The target was quinol monooxygenase YgiN from Pseudomonadota: MIVRTACLEGTVKPEDIDRFDAFIASEVVPLMKRFPGVRSVRVMRAQAVEDNGPMLHMTFESVYDTVDAMDHAFAHPVRQMLKRKMAEAMPLFEGRLFHITQKLLADEPVLATPELRGTDGSQES

The starting antibody Fv, numbered sequentially along each chain, was: VH: QVQLQQSGPRLVRPSQTLSLTCAISGDSVSNFIYKWNWIRQSPSRGLEWLGYTGNLDKWKNDYAVSVKSRITVNPDTSRNQFTLQLNSVTPEDTALYYCARGFGFYIFDYWGQGTLVTVSS VL: QSALTQPASVSGSPGQSITISCTGTSSNIGFFDFVSWYQQHPDKAPKVLLYYVNERASGVSSRFSGSKSGNTASLTISGLQAEDQADYHCSSLMEDDSVVFGGGTKLTVL

Co-folded model of the target and the binder:
Amino acid sequence: MIVRTACLEGTVKPEDIDRFDAFIASEVVPLMKRFPGVRSVRVMRAQAVEDNGPMLHMTFESVYDTVDAMDHAFAHPVRQMLKRKMAEAMPLFEGRLFHITQKLLADEPVLATPELRGTDGSQES
Amino acid sequence: QVQLQQSGPRLVRPSQTLSLTCAISGDSVSNFIYKWNWIRQSPSRGLEWLGYTGNLDKWKNDYAVSVKSRITVNPDTSRNQFTLQLNSVTPEDTALYYCARGFGFYIFDYWGQGTLVTVSS
Amino acid sequence: QSALTQPASVSGSPGQSITISCTGTSSNIGFFDFVSWYQQHPDKAPKVLLYYVNERASGVSSRFSGSKSGNTASLTISGLQAEDQADYHCSSLMEDDSVVFGGGTKLTVL
């Protein structure tokens, strides 16, 4: 599987963060879900940047089966519509946008077994 | 609750300017998520989008080709409202006019009550 | 003349399902997934039911559903009720970044 990640490196002023998040959730995420063949989308705002790391403000992940599936999706008109919506939010953002295409090496859920959870009453207080 | 309240004259003479106002409560005309639209309805043409104003990276407008030469849509941030001006009207501009809040790509979730405008001598 | 073609009228009995079609071209409905549906009762403003083909607006019953195939979008109303009697309008984003509406469909509940 392939993960395409868009990275916003930079800042949004503290007073604008809530309305930037709201715009992304209401205007951008619905378009990301309309790319042909996309399996899942995830958008995350950085809570902290460790030890002089790059100032990543937000990342946008889209998952595809293959590079060919991703390339097919990127030919669809929805890509230009997504770009136009992002441009509407960019006055609130100071920085740059770049992309990474990644091969998904592992995606392993970590599930608690019923024997390790309070289903047997072990979480009584 | 978002509400759109329309006002303006109901009778306009040919060649004059049609002017309508839409007052907003429960939201701001400056909210950059939304665009503020005018749409009209007539028996012969049905619903017809006319244009919008929106506070994006700056105040922007877009208008339907059929009226682009005659229309202006303006915000009034101090009164939290927006206006339609349609110049050089003819009897073919007789319609029920609506203001509407738009999001995404022309999704109209709140509408004014409508103003029937008659263009006649 | 509307750029989107809807049947002028449809009818159904309470409890039935009905479907209203909206046919455009490859430059609108066939090009994008940006179709909306509006309900309009007599002497009232339109009310958005669906957008992006099949996304329900807030407070809209799950009896309303949408689909698209090729150049045709469809609104389906299941479990038809008397209050569903209204005019129904589709709209689509155009390739030139404008929006067009269908001519409307009058639904009669028998």

All structures were predicted, and each binding outcome was computed from them rather than measured.

## Round 1: heavy K35Y

The CDR-H1 edit heavy K35Y ranked far lower than the starting design, which remained the baseline. Heavy Lys35 had formed a salt bridge with target Glu88, despite lying near the like-charged target Lys85. The tyrosine variant could not be placed reliably, possibly because of the lost charge or the added bulk.

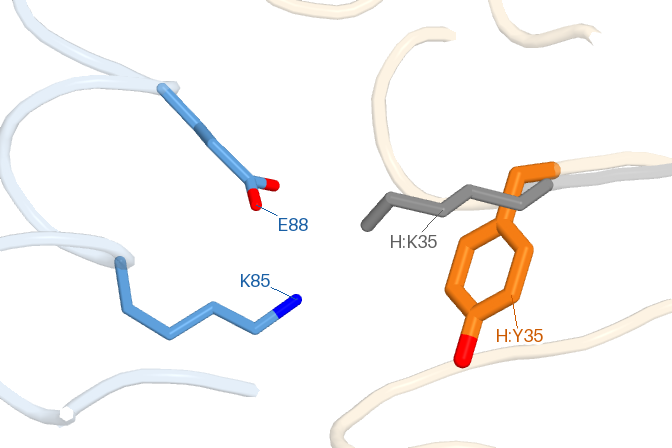
Heavy K35Y is overlaid on the earlier pose beside target Lys85 and Glu88, with the old side chain gray, the new one orange and target residues blue. Only one of the repeated predictions is pictured each time, with dashes for its possible hydrogen bonds; some don't hold up in repeat predictions, and the text doesn't count them.

## Round 2: heavy G104F

With heavy G104F in CDR-H3, the Fv was much less likely to bind, by the model. The glycine backbone had hydrogen-bonded to target Glu27 and Lys85. No dependable pose emerged with phenylalanine, suggesting that the loop needed glycine's small size or backbone freedom.

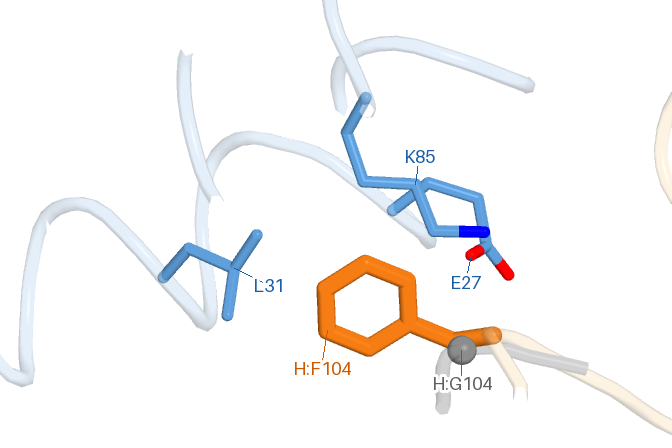
Heavy G104F is overlaid on the earlier pose near target Glu27, Leu31 and Lys85.

## Round 3: heavy G54R

Heavy G54R in CDR-H2 was expected to give a much stronger binder and became the baseline. Glycine had made no consistent contact, whereas arginine lay against target Phe23 and formed salt bridges with target Glu27 and Glu88. Its long, positive side chain appeared well suited to linking acidic residues on two helices. Heavy Leu56 and Asp57 also reached target Leu92, and heavy Lys60 hydrogen-bonded to the target Glu88 backbone, although heavy Ile33 drew away from target Ala22.

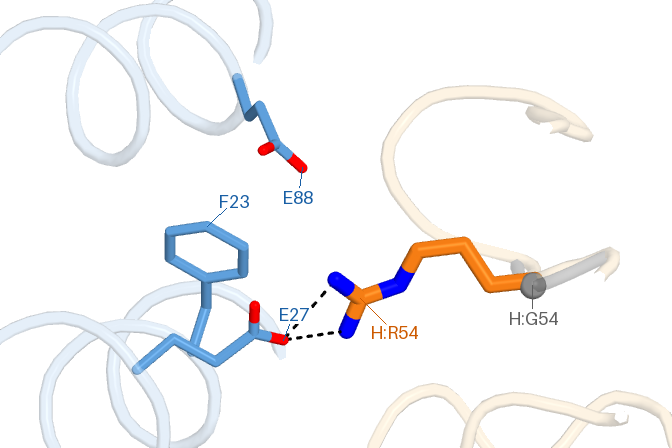
Heavy G54R is shown with target Phe23, Glu27 and Glu88, with the old binder overlaid on the new pose.

## Round 4: heavy F105W

Heavy F105W in CDR-H3 ranked higher and was carried forward. Both rings rested against target Glu27, Pro30, Leu31 and Lys85, but tryptophan added a hydrogen bond to the target Glu27 backbone. Its ring NH, a donor that phenylalanine lacks, may have helped in this setting. Light Asp97 also gained a salt bridge with target Arg84.

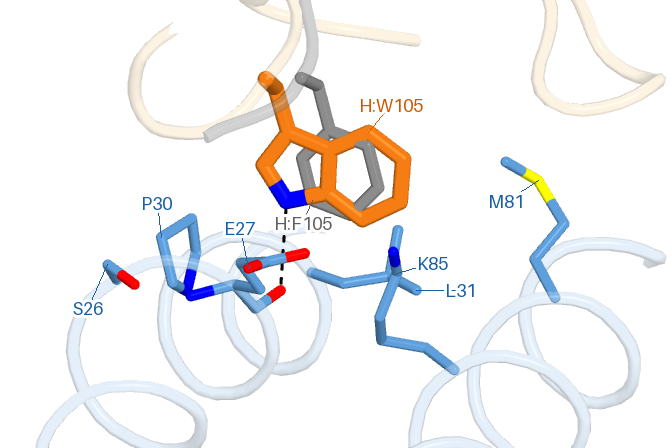
Heavy F105W is shown among target Ser26, Glu27, Pro30, Leu31, Met81 and Lys85.

## Round 5: light D97E

Light D97E in CDR-L3 ranked about level with the baseline and was not kept. Glutamate preserved the salt bridge with target Arg84 and, being longer, also touched target Met81. The extra reach brought no evident benefit.

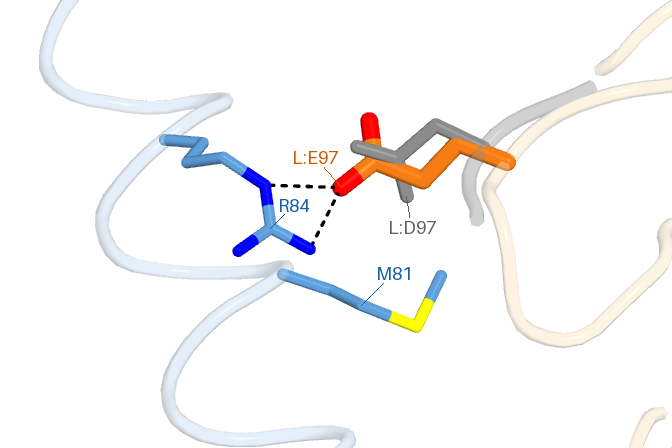
Light D97E is shown beside target Met81 and Arg84.

## Round 6: light D97F

By the model, light D97F left the Fv about as likely to bind, so the baseline stood. Phenylalanine exchanged the salt bridge for packing against target Met81 and Arg84, while light Leu93 lost contact with that methionine. A negative charge therefore seemed dispensable here.

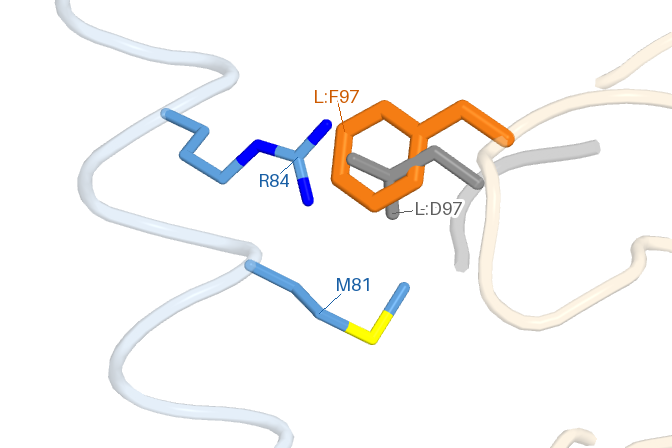
Light D97F is shown next to target Met81 and Arg84.

## Round 7: light D33G

The ranking hardly moved with light D33G in CDR-L1, and the edit was set aside. Aspartate had lain against target Arg34 and formed a salt bridge with it. Afterwards, light Gly33 and Phe32 made backbone hydrogen bonds to that arginine, which may have offset the loss.

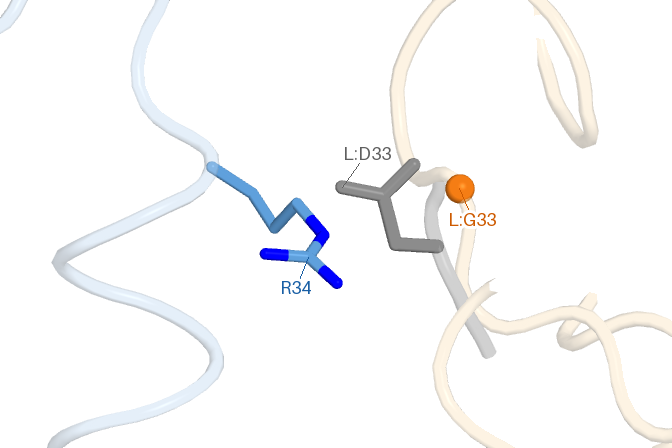
Light D33G is shown with target Arg34.

## Round 8: light M94T

Light M94T in CDR-L3 was expected to give neither a stronger nor a weaker binder and was not adopted. Both side chains only grazed target Met81, consistent with a peripheral position. Light Phe31 and Phe32 gained nonpolar contacts, perhaps balancing the salt bridges lost between heavy Arg54 and target Glu88 and between light Asp97 and target Arg84.

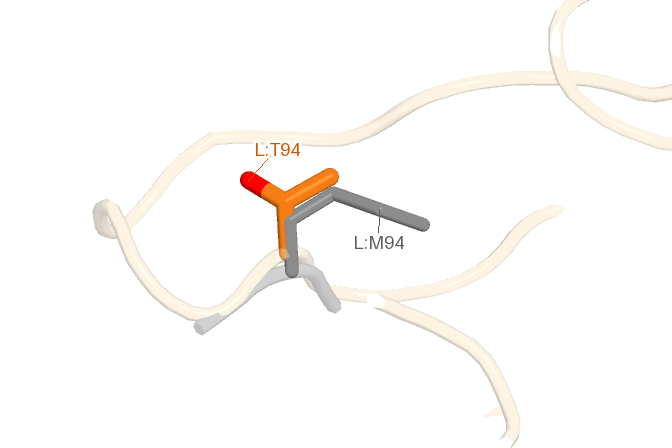
Light M94T is shown with no target residue close enough to draw.

## Round 9: heavy G104Y

Heavy G104Y ranked far lower, and glycine was retained. In this baseline, glycine only skimmed target Ser26 and Glu27. Tyrosine settled against that serine, while light Phe34 lost contact with target Pro30. These small changes did not explain so large a drop, but the results for both aromatic replacements suggested a constraint on CDR-H3 shape.

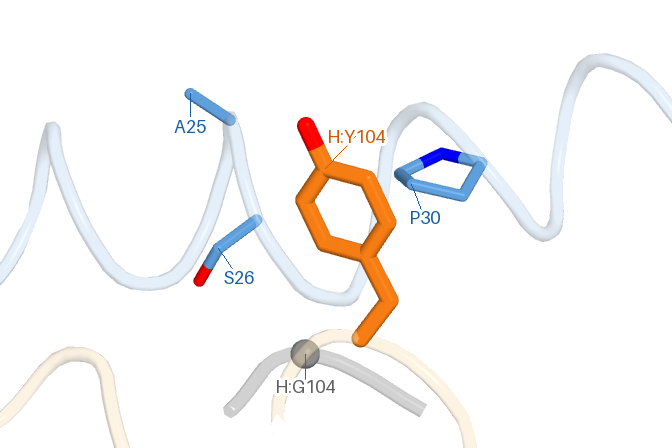
Heavy G104Y is shown near target Ala25, Ser26 and Pro30.

## Round 10: heavy L56W

A much weaker binder was expected from heavy L56W in CDR-H2, which was discarded. Leucine had nestled among target Phe23, Glu88, Ala89 and Leu92, with a backbone hydrogen bond to target Arg19. Tryptophan kept most of this, added packing against that arginine and hydrogen-bonded to the target Glu88 backbone, but heavy Asp57 lost target Leu92. The contacts alone did not account for the fall; the double ring may have been too large.

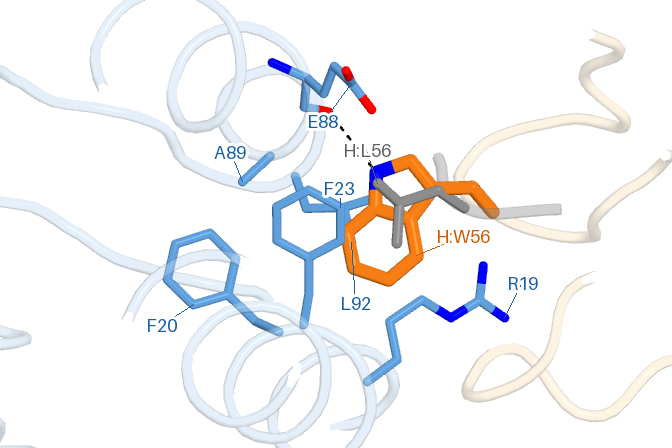
Heavy L56W is shown among target Arg19, Phe20, Phe23, Glu88, Ala89 and Leu92.

## Round 11: heavy L56Q

Heavy L56Q made binding far less likely, by the model, and leucine stayed. The variant had no reliable pose from which to read contacts. A polar amide was probably a poor substitute against the nonpolar side chains of target Phe23, Ala89 and Leu92.

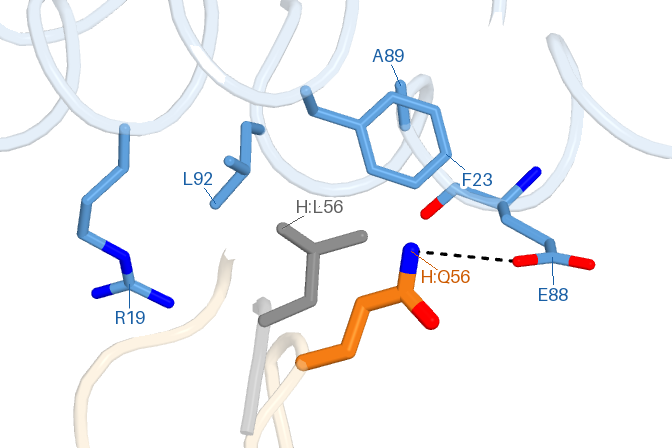
Heavy L56Q is shown with target Arg19, Phe23, Glu88, Ala89 and Leu92.

## Round 12: heavy L56E

The heavy L56E variant ranked far lower and was dropped. Its placement on the target was also uncertain. In leucine's position, glutamate would have buried a charge in a hydrophobic patch beside the like-charged target Glu88, a plausible cause of the decline.

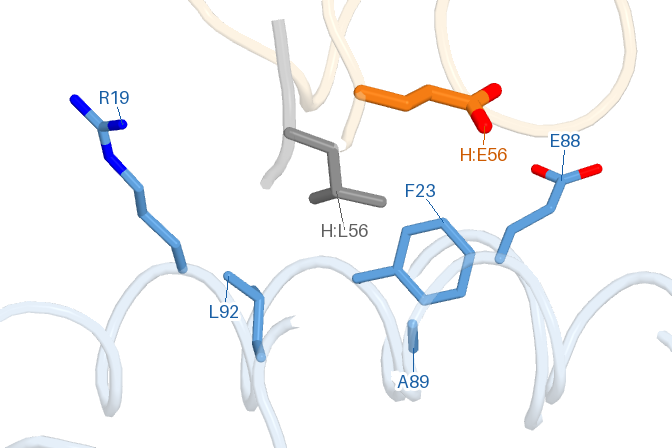
Heavy L56E is shown with target Arg19, Phe23, Glu88, Ala89 and Leu92.

## Round 13: light F32L

Light F32L in CDR-L1 was more likely to bind, by the model, and became the baseline. Phenylalanine had contacted target Met81; leucine met target Val78 instead, and light Phe31 took up the methionine. The smaller side chain may have let the loop fit this nonpolar helix surface better. Meanwhile, light Asp33 traded packing against target Arg34 for a backbone hydrogen bond, and light Asp97 lost its salt bridge with target Arg84.

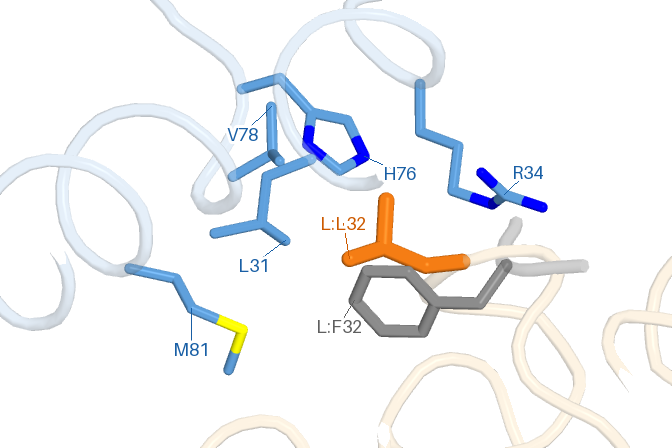
Light F32L is shown among target Leu31, Arg34, His76, Val78 and Met81.

## Round 14: heavy W105F

The reversal heavy W105F ranked about the same, and tryptophan was retained. Phenylalanine lost the hydrogen bond to target Glu27 and the contact with target Met81 but kept the remaining packing. Light Asp97 reached that methionine and formed a salt bridge with target Lys85, possibly compensating. Tryptophan's earlier advantage thus seemed to depend on its surroundings.

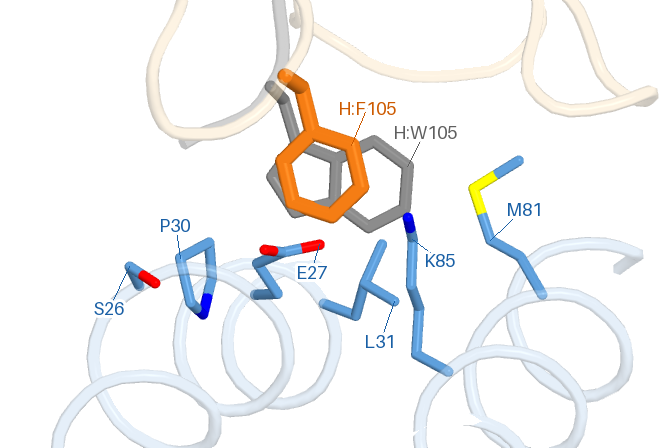
Heavy W105F is shown among target Ser26, Glu27, Pro30, Leu31, Met81 and Lys85.

## Round 15: heavy I33L

Heavy I33L in CDR-H1 was expected to yield a binder of similar strength, leaving the baseline unchanged. Leucine sat against target Ala22, which isoleucine had only brushed. Closer contact with so small a side chain apparently added little.

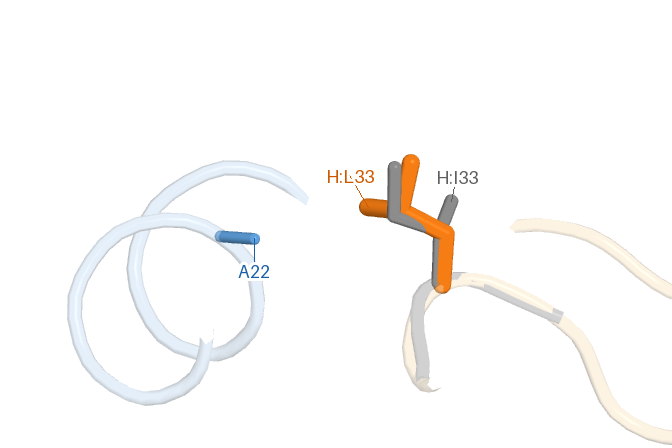
Heavy I33L is shown beside target Ala22.

## Round 16: heavy L56F

With heavy L56F, the Fv ranked on a par with the baseline, and the edit was not kept. Phenylalanine preserved the backbone hydrogen bond to target Arg19 and contact with target Phe23 and Leu92, exchanging packing against target Glu88 for Arg19 and Ala89. Heavy Phe32, Asp57 and Lys60 lost contacts. The patch appeared to accept a single nonpolar ring, unlike the larger or polar replacements.

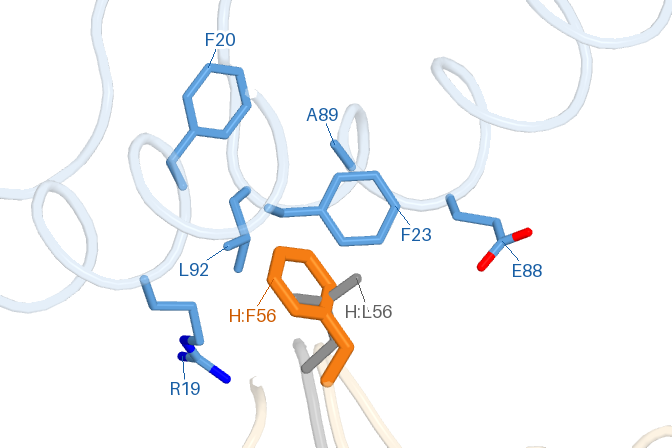
Heavy L56F is shown among target Arg19, Phe20, Phe23, Glu88, Ala89 and Leu92.

## Round 17: light F34H

Light F34H in CDR-L1 was expected to produce a much weaker binder and was rejected. Phenylalanine had covered target Pro30, Leu31 and Arg34, which histidine scarcely reached. Heavy Trp105 also lost target Pro30, and heavy Arg54 lost its salt bridge with target Glu88. The smaller, more polar ring probably left this surface poorly packed, despite new light-chain contacts elsewhere.

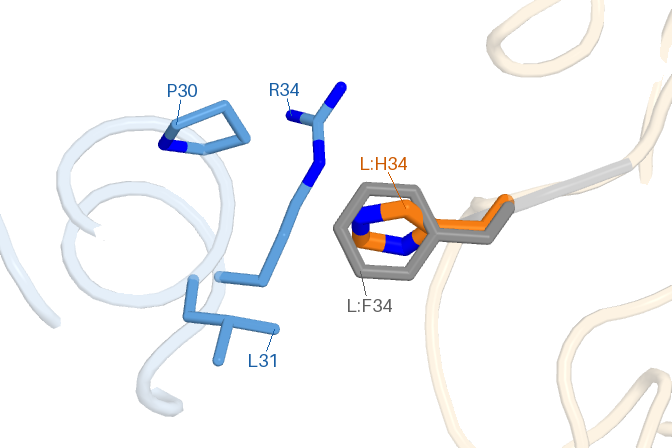
Light F34H is shown with target Pro30, Leu31 and Arg34.

## Final design and target preferences

The best design overall came from round 13, combined heavy G54R, heavy F105W and light F32L, and ranked far higher than the start, with a confidently predicted interface. Its sequence was: VH: QVQLQQSGPRLVRPSQTLSLTCAISGDSVSNFIYKWNWIRQSPSRGLEWLGYTRNLDKWKNDYAVSVKSRITVNPDTSRNQFTLQLNSVTPEDTALYYCARGFGWYIFDYWGQGTLVTVSS VL: QSALTQPASVSGSPGQSITISCTGTSSNIGFLDFVSWYQQHPDKAPKVLLYYVNERASGVSSRFSGSKSGNTASLTISGLQAEDQADYHCSSLMEDDSVVFGGGTKLTVL

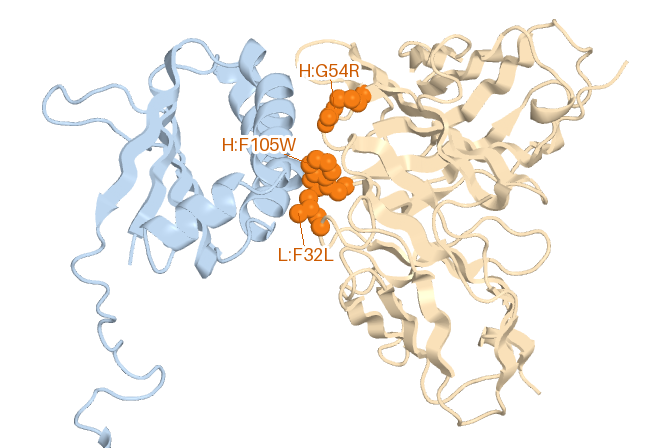
The final complex is shown with the target pale blue, the binder pale orange and side chains that differ from the start as orange spheres.

The predictions favored arginine at heavy 54 to bridge target Glu27 and Glu88, supported by lysine at heavy 35, which paired with target Glu27 in the final design. Around these charges, they favored nonpolar side chains of fitting size: leucine or phenylalanine at heavy 56 against target Phe23 and Leu92, and leucine at light 32 against target Val78. Target Pro30 and Leu31 were best covered by tryptophan or phenylalanine at heavy 105 together with phenylalanine at light 34.

Heavy 33 and light 33, 94 and 97 tolerated the edits tried. The predictions disfavored tyrosine at heavy 35, aromatic replacements for heavy Gly104, histidine at light 34, and polar, acidic or oversized side chains at heavy 56.